# Reshaping a minibinder against a DNA-deoxyinosine glycosylase

The target was a DNA-deoxyinosine glycosylase from Solimonas sp. K1W22B-7, and the starting design was a helical minibinder of 77 residues.

Target sequence: MSMVQSFAPVADERSTILILGSMPGAASLREEQYYAHPRNQFWWLMGELIGAGPDLPYARRMALLRQHGIAMWDVLARCERPGSLDSSIVEESIVANDFGLFYRRHPKIWRVFFNGSKAQSSYQQYVMPLLDVSDAHIEYQRLPSTSPAHASRPAADKLEAWRAVIGK

Starting design: MIKLSEKFKKFLRELYKRMGYRLKKKLDPEEIEENSEKRFKEFYEKNKGEISPEEFEKVKKRFFKFFNFMKKEAEKQ

Modelled complex:
Amino acid sequence: MSMVQSFAPVADERSTILILGSMPGAASLREEQYYAHPRNQFWWLMGELIGAGPDLPYARRMALLRQHGIAMWDVLARCERPGSLDSSIVEESIVANDFGLFYRRHPKIWRVFFNGSKAQSSYQQYVMPLLDVSDAHIEYQRLPSTSPAHASRPAADKLEAWRAVIGK
Amino acid sequence: MIKLSEKFKKFLRELYKRMGYRLKKKLDPEEIEENSEKRFKEFYEKNKGEISPEEFEKVKKRFFKFFNFMKKEAEKQ
């Protein structure tokens, strides 16, 4: 089994910013929840920033994201990934999500944050060339990855960088 | 809603890929910017009459906005 598929976006009419990963990890796919790996710092960060911490039920965390105008998605819709790592992705198999349609459905989104460099590079390569003119206003920022594989950066430094998500 | 031609999308895909690669290789950002501007100009002139001038300028502006973002991220390293 090598084909993986990302989740539907978390968004609604209030969304003003979008947080993007590249493709859900194995734990997230198994649990069918964004950032499900126990050592992924995303939910700890959301706890610190908007109260959407890992001790809340998943549905409550989703509601808090939406209340704060925070949309969430992944760059890749589907791809062939024989191993568990993004480095094993078969380049020719990549299908990116339709961000043109997404941005038209969520016109208040003006800022996009990449959760790590792989989300950024995937978006730059597979999304930017296909976007129409209606999304030229969007501002971009890369944030330090919440993945446990990027544990070298102190949590306090990550929290400081991630404050940008709430307009700090 | 104005849709980009497949020819224009292919041009953009190659241009974004080239920009990313050259920034990764630490080539001079000013040279990358100048080359990208030249490529946009050449593409427009070759395809004049097939591309809305308004659409072309918006797409070009988006490219350089994203280029500037990537340049700033590269400077932080």
């Amino acid at each position: 089994m090598s084909m993986v598929q990302s989740f539907a976006p978390v968004a609604d009419e209030r969304s003003t910013i979008l947080i993007l990963g590249s493709m859900p990890g194995a734990a997230s796919l198994r649990e069918e929840q964004y950032y499900a790996h126990p050592r992924n710092q995303f939910w700890w960060l959301m706890g610190e920033l908007i109260g959407a911490g890992p001790d809340l039920p998943y549905a409550r965390r989703m509601a808090l994201l939406r209340q704060h105008g925070i949309a969430m998605w992944d760059v890749l819709a589907r791809c062939e990934r024989p191993g568990s790592l993004d480095s094993s992705i078969v380049e020719e198999s990549i299908v990116a999500n339709d961000f043109g349609l997404f941005y038209r459905r969520h016109p208040k989104i003006w800022r996009v944050f990449f959760n790590g460099s792989k989300a950024q590079s995937s978006y730059q390569q597979y999304v930017m060339p296909l976007l129409d003119v209606s999304d030229a206003h969007i501002e971009y920022q890369r944030l330090p990855s919440t993945s446990p594989a990027h544990a070298s950066r102190p949590a306090a430094d990550k929290l400081e960088a991630w404050r940008a998500v709430i307009g700090k | 809603m104005i849709k980009l031609s497949e020819k224009f999308k292919k041009f953009l895909r190659e241009l974004y890929k080239r920009m990313g690669y050259r920034l990764k290789k630490k080539l001079d950002p000013e040279e990358i910017e100048e080359n990208s501007e030249k490529r946009f100009k050449e593409f427009y002139e070759k395809n004049k009459g097939e591309i809305s001038p308004e659409e072309f300028e918006k797409v070009k502006k988006r490219f350089f906005k994203f280029f500037n973002f990537m340049k700033k991220e590269a400077e932080k390293q």

All structures here were computer models, and every effect on binding was predicted from their interfaces rather than measured.

The binder's first helix lay against a target helix, with binder residues K9, L12, R13 and Y16 covering the target's Q124, M128, P129 and L130. Its third helix reached across to a loop and the neighboring strands. There, binder residues K58, R62 and K65 met the target loop running from L131 to I138, while F66 and F69 settled against a patch that included the target's F114, Y123 and Y140.

Each variant made one swap in the current lead, meaning the best design so far, and was compared with it.

## L12Q

L12, in the binder's first helix, rested on the target's P129. The predicted outcome of swapping it for glutamine was a large loss. The variant had no reliable pose, so its contacts could not be read, but a polar amide probably made a poor partner for proline's nonpolar ring.

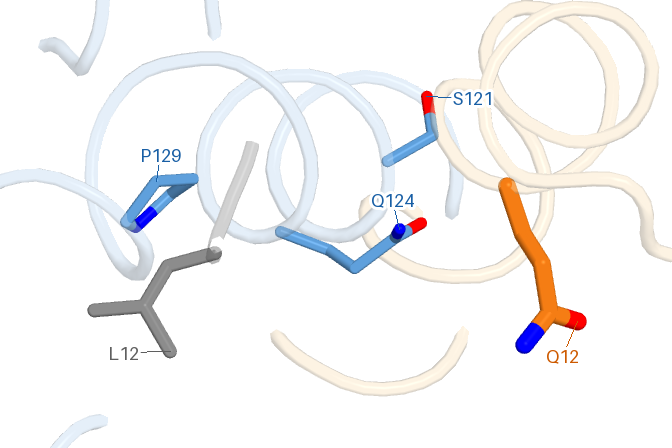
L12Q overlaid on the earlier pose near target S121, Q124 and P129, with the old side chain gray, the new one orange and target residues blue. Only one of the repeated predictions is pictured each time, with dashes for its possible hydrogen bonds; the text follows the consensus of the predictions, so the two can differ.

## Y16P

One turn along, binder Y16 lay against the target's Q124, M128 and P129, and its backbone hydrogen-bonded to Q124. Proline here seemed highly unfavorable to predicted binding, and the model found no convincing placement. Proline removes the broad aromatic surface and tends to disrupt helices, and either could have mattered.

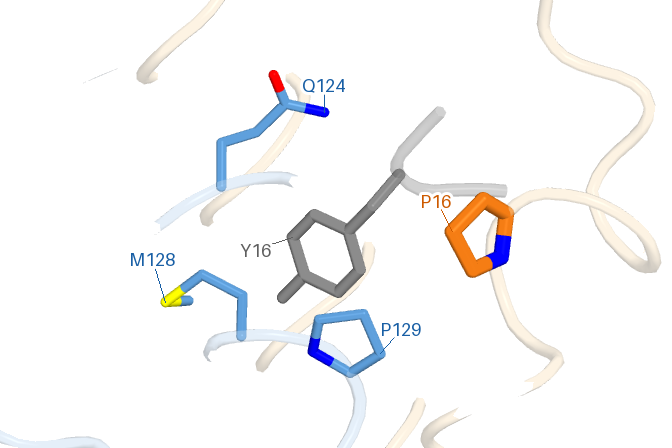
Y16P overlaid on the earlier pose beside target Q124, M128 and P129.

## V59I

V59, in the binder's third helix, only grazed the target's V133. With isoleucine there, the binder was predicted to hold the target less avidly. The pose became uncertain. The extra carbon may have crowded its surroundings, though so marginal a contact explains little.

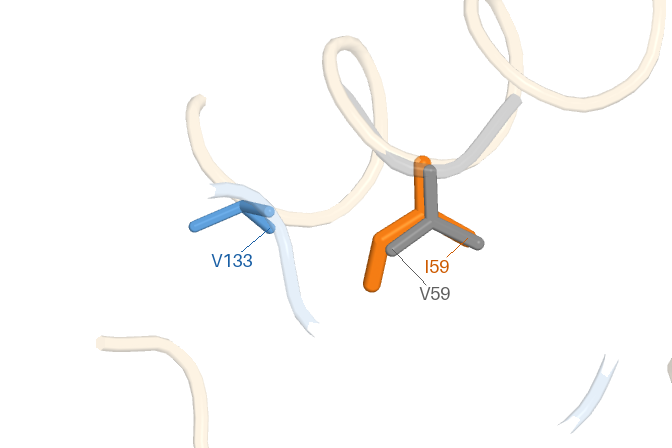
V59I overlaid on the earlier pose next to target V133.

## Y16Q

This swap put glutamine in place of the binder tyrosine covering the target's Q124, M128 and P129. We would expect binding far weaker than the current lead's, and no trustworthy pose emerged. Glutamine sits comfortably in helices, so the result suggested that the tyrosine side chain itself mattered.

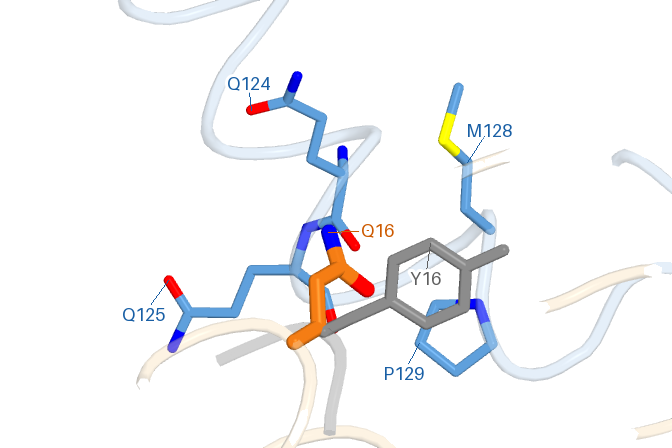
Y16Q with target Q124, Q125, M128 and P129.

## R62L

Binder R62, in the third helix, hydrogen-bonded to the target backbone at M128, L131 and D132 and pressed against M128, L131 and A136. The computed outcome for leucine was a gain, and R62L became the current lead.

L62 gave up the hydrogen bonds but nestled against the target's M128, L131, D132 and A136. This largely nonpolar site probably suited a compact hydrophobic side chain. Burying arginine means stripping water from a charge, a cost that hydrogen bonds do not always repay.

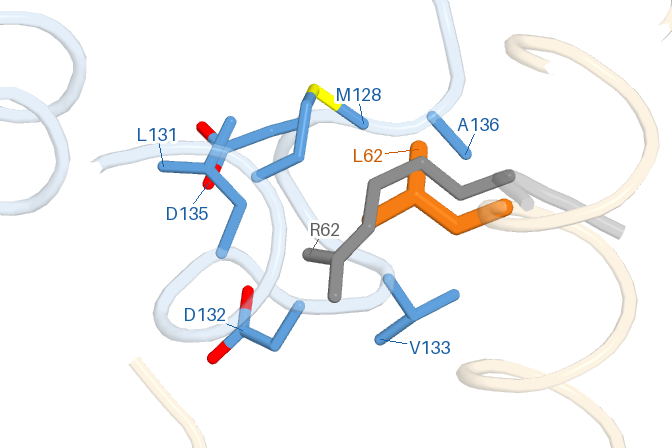
R62L among target M128, L131, D132, V133, D135 and A136.

## K58R

K58, in the binder's third helix, leaned on the target's V133. Arginine seemed inconsequential for predicted binding and was not kept. It made the same contact, presumably because both side chains offer valine a similar hydrocarbon stem.

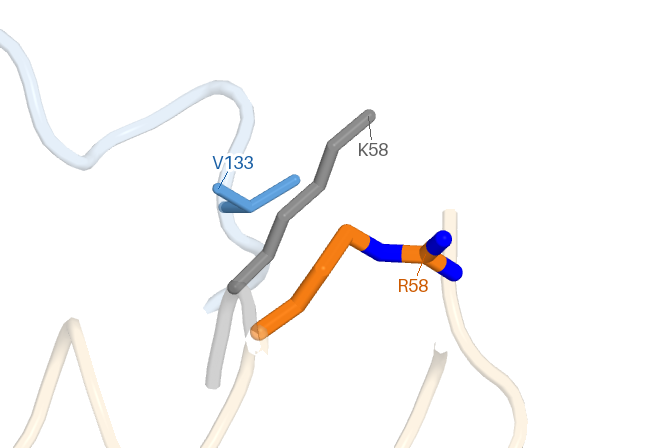
K58R beside target V133.

## E34K

E34, in the binder's second helix, had no lasting contact with the target. With its charge reversed to lysine, the binder was predicted to bind more avidly, and E34K joined R62L in the current lead. K34 made no lasting contact either, so the interface did not explain the gain. An effect on overall charge or on the binder's fold was possible.

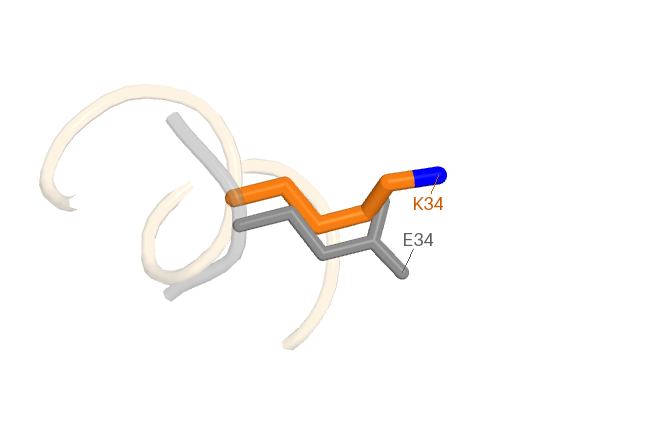
E34K, with no target residue near enough to draw.

## L12R

Arginine replaced the binder leucine resting on the target's P129. We would expect this variant to bind much more weakly than the current lead, and it had no dependable pose. Together with L12Q, it suggested that this spot needed a nonpolar side chain.

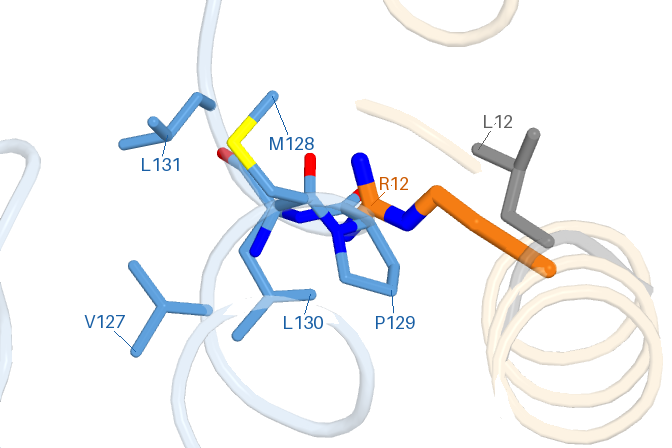
L12R overlaid on the earlier pose near target V127, M128, P129, L130 and L131.

## Y16W

Binder Y16, still against the target's Q124, M128 and P129 and still hydrogen-bonded to Q124, was swapped for tryptophan. The predicted outcome was a large loss, with no credible docking. Aromatic character alone was evidently not enough. Taken with proline and glutamine, the result pointed to a site fitted to tyrosine's size and shape.

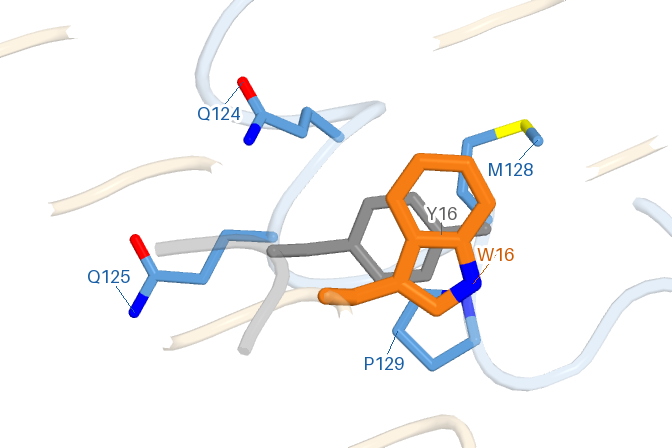
Y16W with target Q124, Q125, M128 and P129.

## L62R

In the current lead, binder L62 touched the target's M128, L131 and A136. Restoring arginine seemed strongly unfavorable to predicted binding, so leucine stayed. R62 recovered its hydrogen bonds to the target backbone at M128, L131 and D132 but no longer rested on A136. The reversal supported the inference that nonpolar packing was worth more here than those bonds.

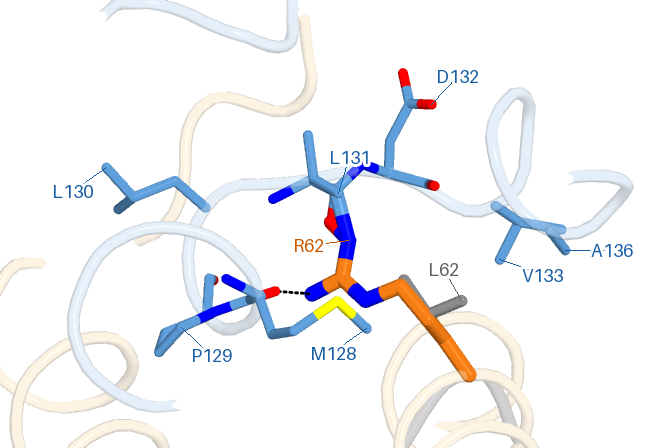
L62R among target M128, P129, L130, L131, D132, V133 and A136.

## G20H

G20, in the binder's first helix, just brushed the target's Q124. With histidine, the binder was expected to bind far less avidly, and its placement was unresolved. Glycine may have allowed a close approach that left no room for a ring, although only this one replacement was tried.

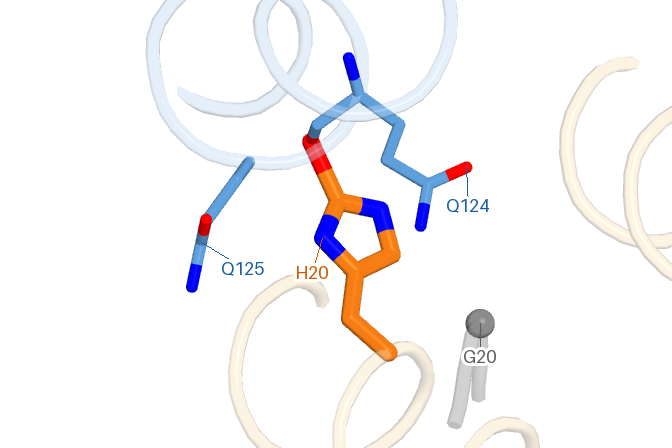
G20H near target Q124 and Q125.

## S5G

S5, early in the binder's first helix, made no persistent target contact. For the glycine variant, we would expect binding on par with the current lead's, and it was not adopted. G5 also stayed clear of the target. Elsewhere, binder E73 gained a salt bridge to the target's R142, without a clear predicted benefit.

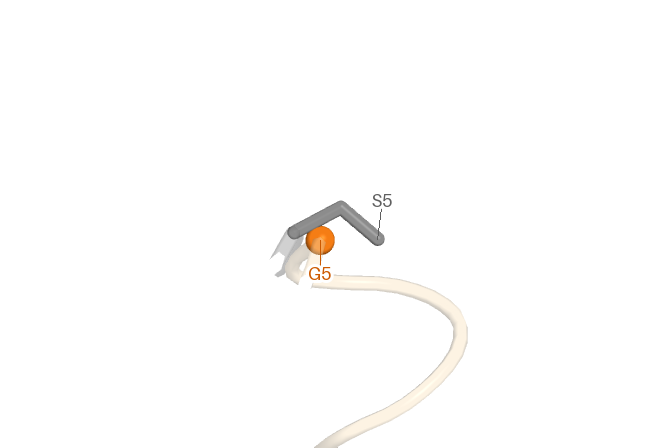
S5G, with no target residue within drawing range.

## M19Q

M19, also in the binder's first helix, had no stable hold on the target. The computed outcome for glutamine was a gain, and M19Q was carried forward with R62L and E34K.

Q19 formed no stable contact of its own. However, binder E73 gained a salt bridge to the target's R142 and a hydrogen bond to its backbone, while binder Y16 lost its backbone hydrogen bond to Q124. A subtle shift in seating may have helped. The salt bridge alone was a doubtful explanation, since it had also appeared with S5G.

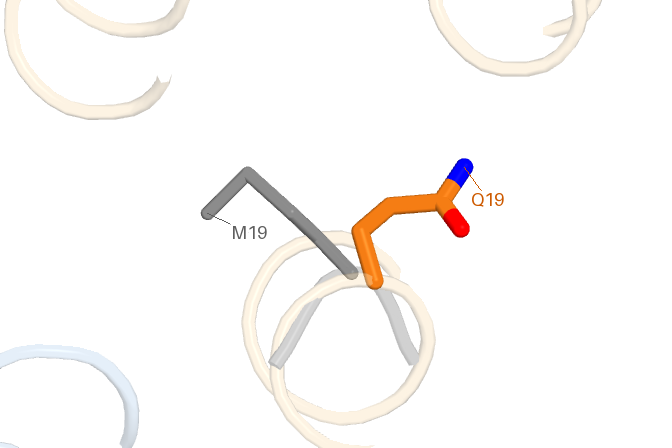
M19Q, with no target residue close enough to show.

## Y16W with Q19 present

Binder Y16 now lay on the target's Q124, M128 and P129 without the hydrogen bond. Tryptophan again seemed highly unfavorable to predicted binding and gave no reliable pose. That suggested tyrosine's value lay in how its side chain fitted.

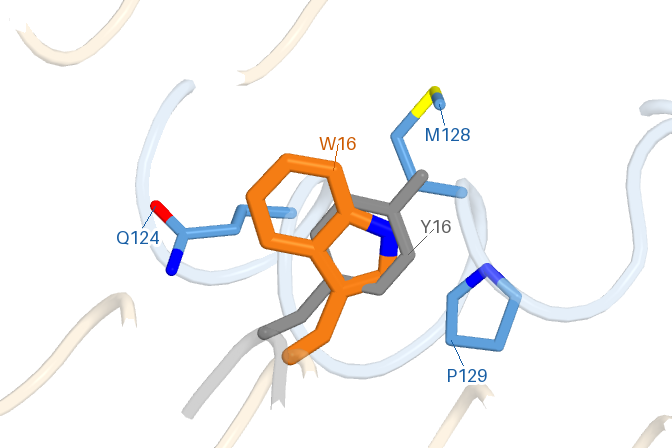
Y16W beside target Q124, M128 and P129.

## K65N

In the current lead, K65 of the binder's third helix hydrogen-bonded to the target backbone at A136. With asparagine, the model suggested, the binder might well bind just as before, and lysine was retained. The shorter N65 made no consistent target contact, so that hydrogen bond apparently contributed little in this design.

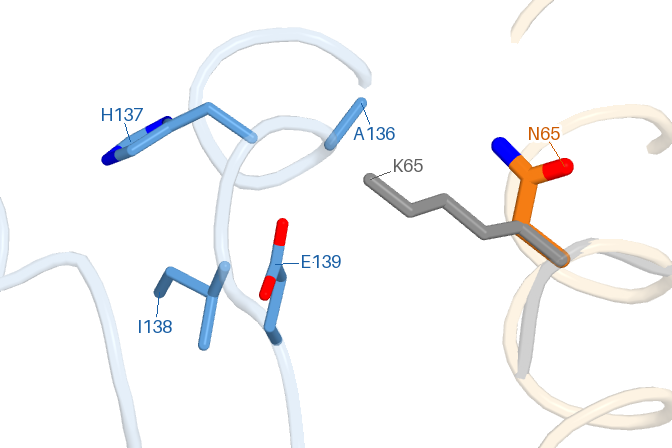
K65N near target A136, H137, I138 and E139.

## S5G with Q19 present

Binder S5, still without a lasting target contact, was again swapped for glycine. This time we would expect stronger binding than the current lead's, and S5G was kept.

G5 did not engage the target, and binder I2 lost a backbone hydrogen bond to the target's D132, so the contacts did not account for the gain. Glycine may have loosened the start of the helix in a way that helped only alongside Q19.

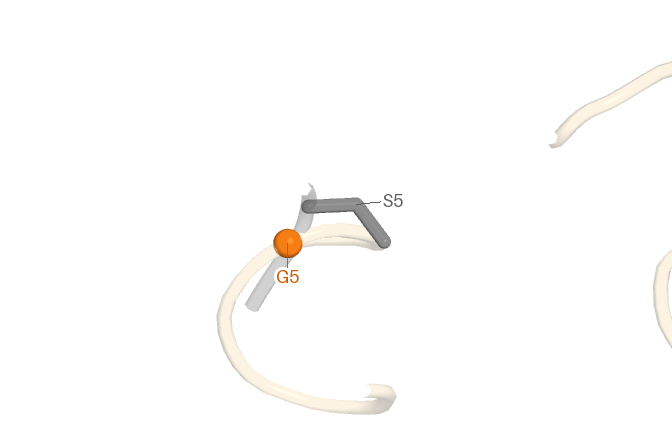
S5G, with no target residue near enough to appear.

## K65N with G5 present

Binder K65 now rested on the target's A136, hydrogen-bonded to its backbone and formed a salt bridge with E139. The predicted outcome for asparagine was a large loss, and lysine stayed.

N65 made the hydrogen bond to A136 but lacked the packing and the salt bridge. Binder E73 also lost its hydrogen bond to the backbone of the target's R142. Lysine's reach and charge probably mattered when it engaged E139, which would explain why the same swap was neutral in a lead without that pairing.

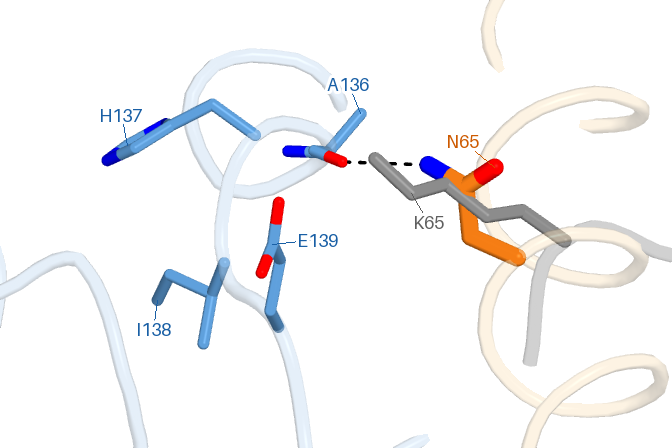
K65N beside target A136, H137, I138 and E139.

## The resulting design

The best design combined S5G, M19Q, E34K and R62L. It had a confidently modelled interface and was predicted to bind far better than the start.

Final design: MIKLGEKFKKFLRELYKRQGYRLKKKLDPEEIEKNSEKRFKEFYEKNKGEISPEEFEKVKKLFFKFFNFMKKEAEKQ

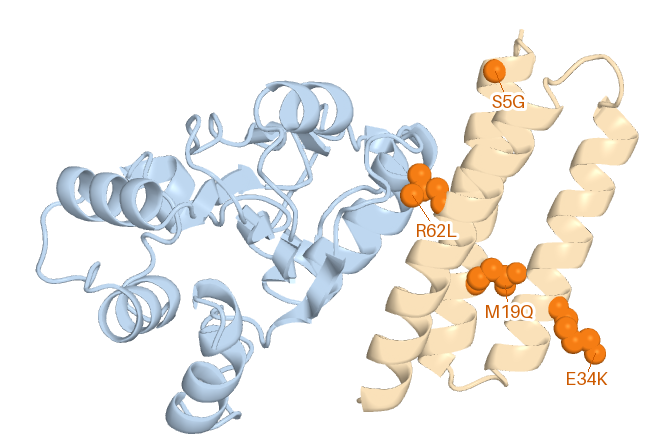
The whole final complex, with the target pale blue, the binder pale orange and the side chains that differ from the start as orange spheres.

## What this target wants from a binder

The predictions favored close, largely nonpolar packing around the target's M128 and P129. That meant leucine at binder position 12 against P129, tyrosine at 16 across Q124, M128 and P129, and leucine at 62 against M128, L131 and A136. Binder F66 and F69 extended the interface over the target's F114, Y123 and Y140, but were never varied.

Beside this core, the models favored a long, positive side chain at binder position 65 when it could reach the target's E139. Binder E73 paired with the target's R142, though its contribution was never isolated. Lysine and arginine served equally at binder position 58. The predicted gains from binder G5, Q19 and K34 came without steady target contacts and may not transfer to other designs.

The predictions argued against polar or charged residues at binder position 12, against proline, glutamine or tryptophan at 16, and against arginine at 62 despite its hydrogen bonds. They also disfavored added bulk where the binder only skimmed the target, as with histidine at 20 and isoleucine at 59.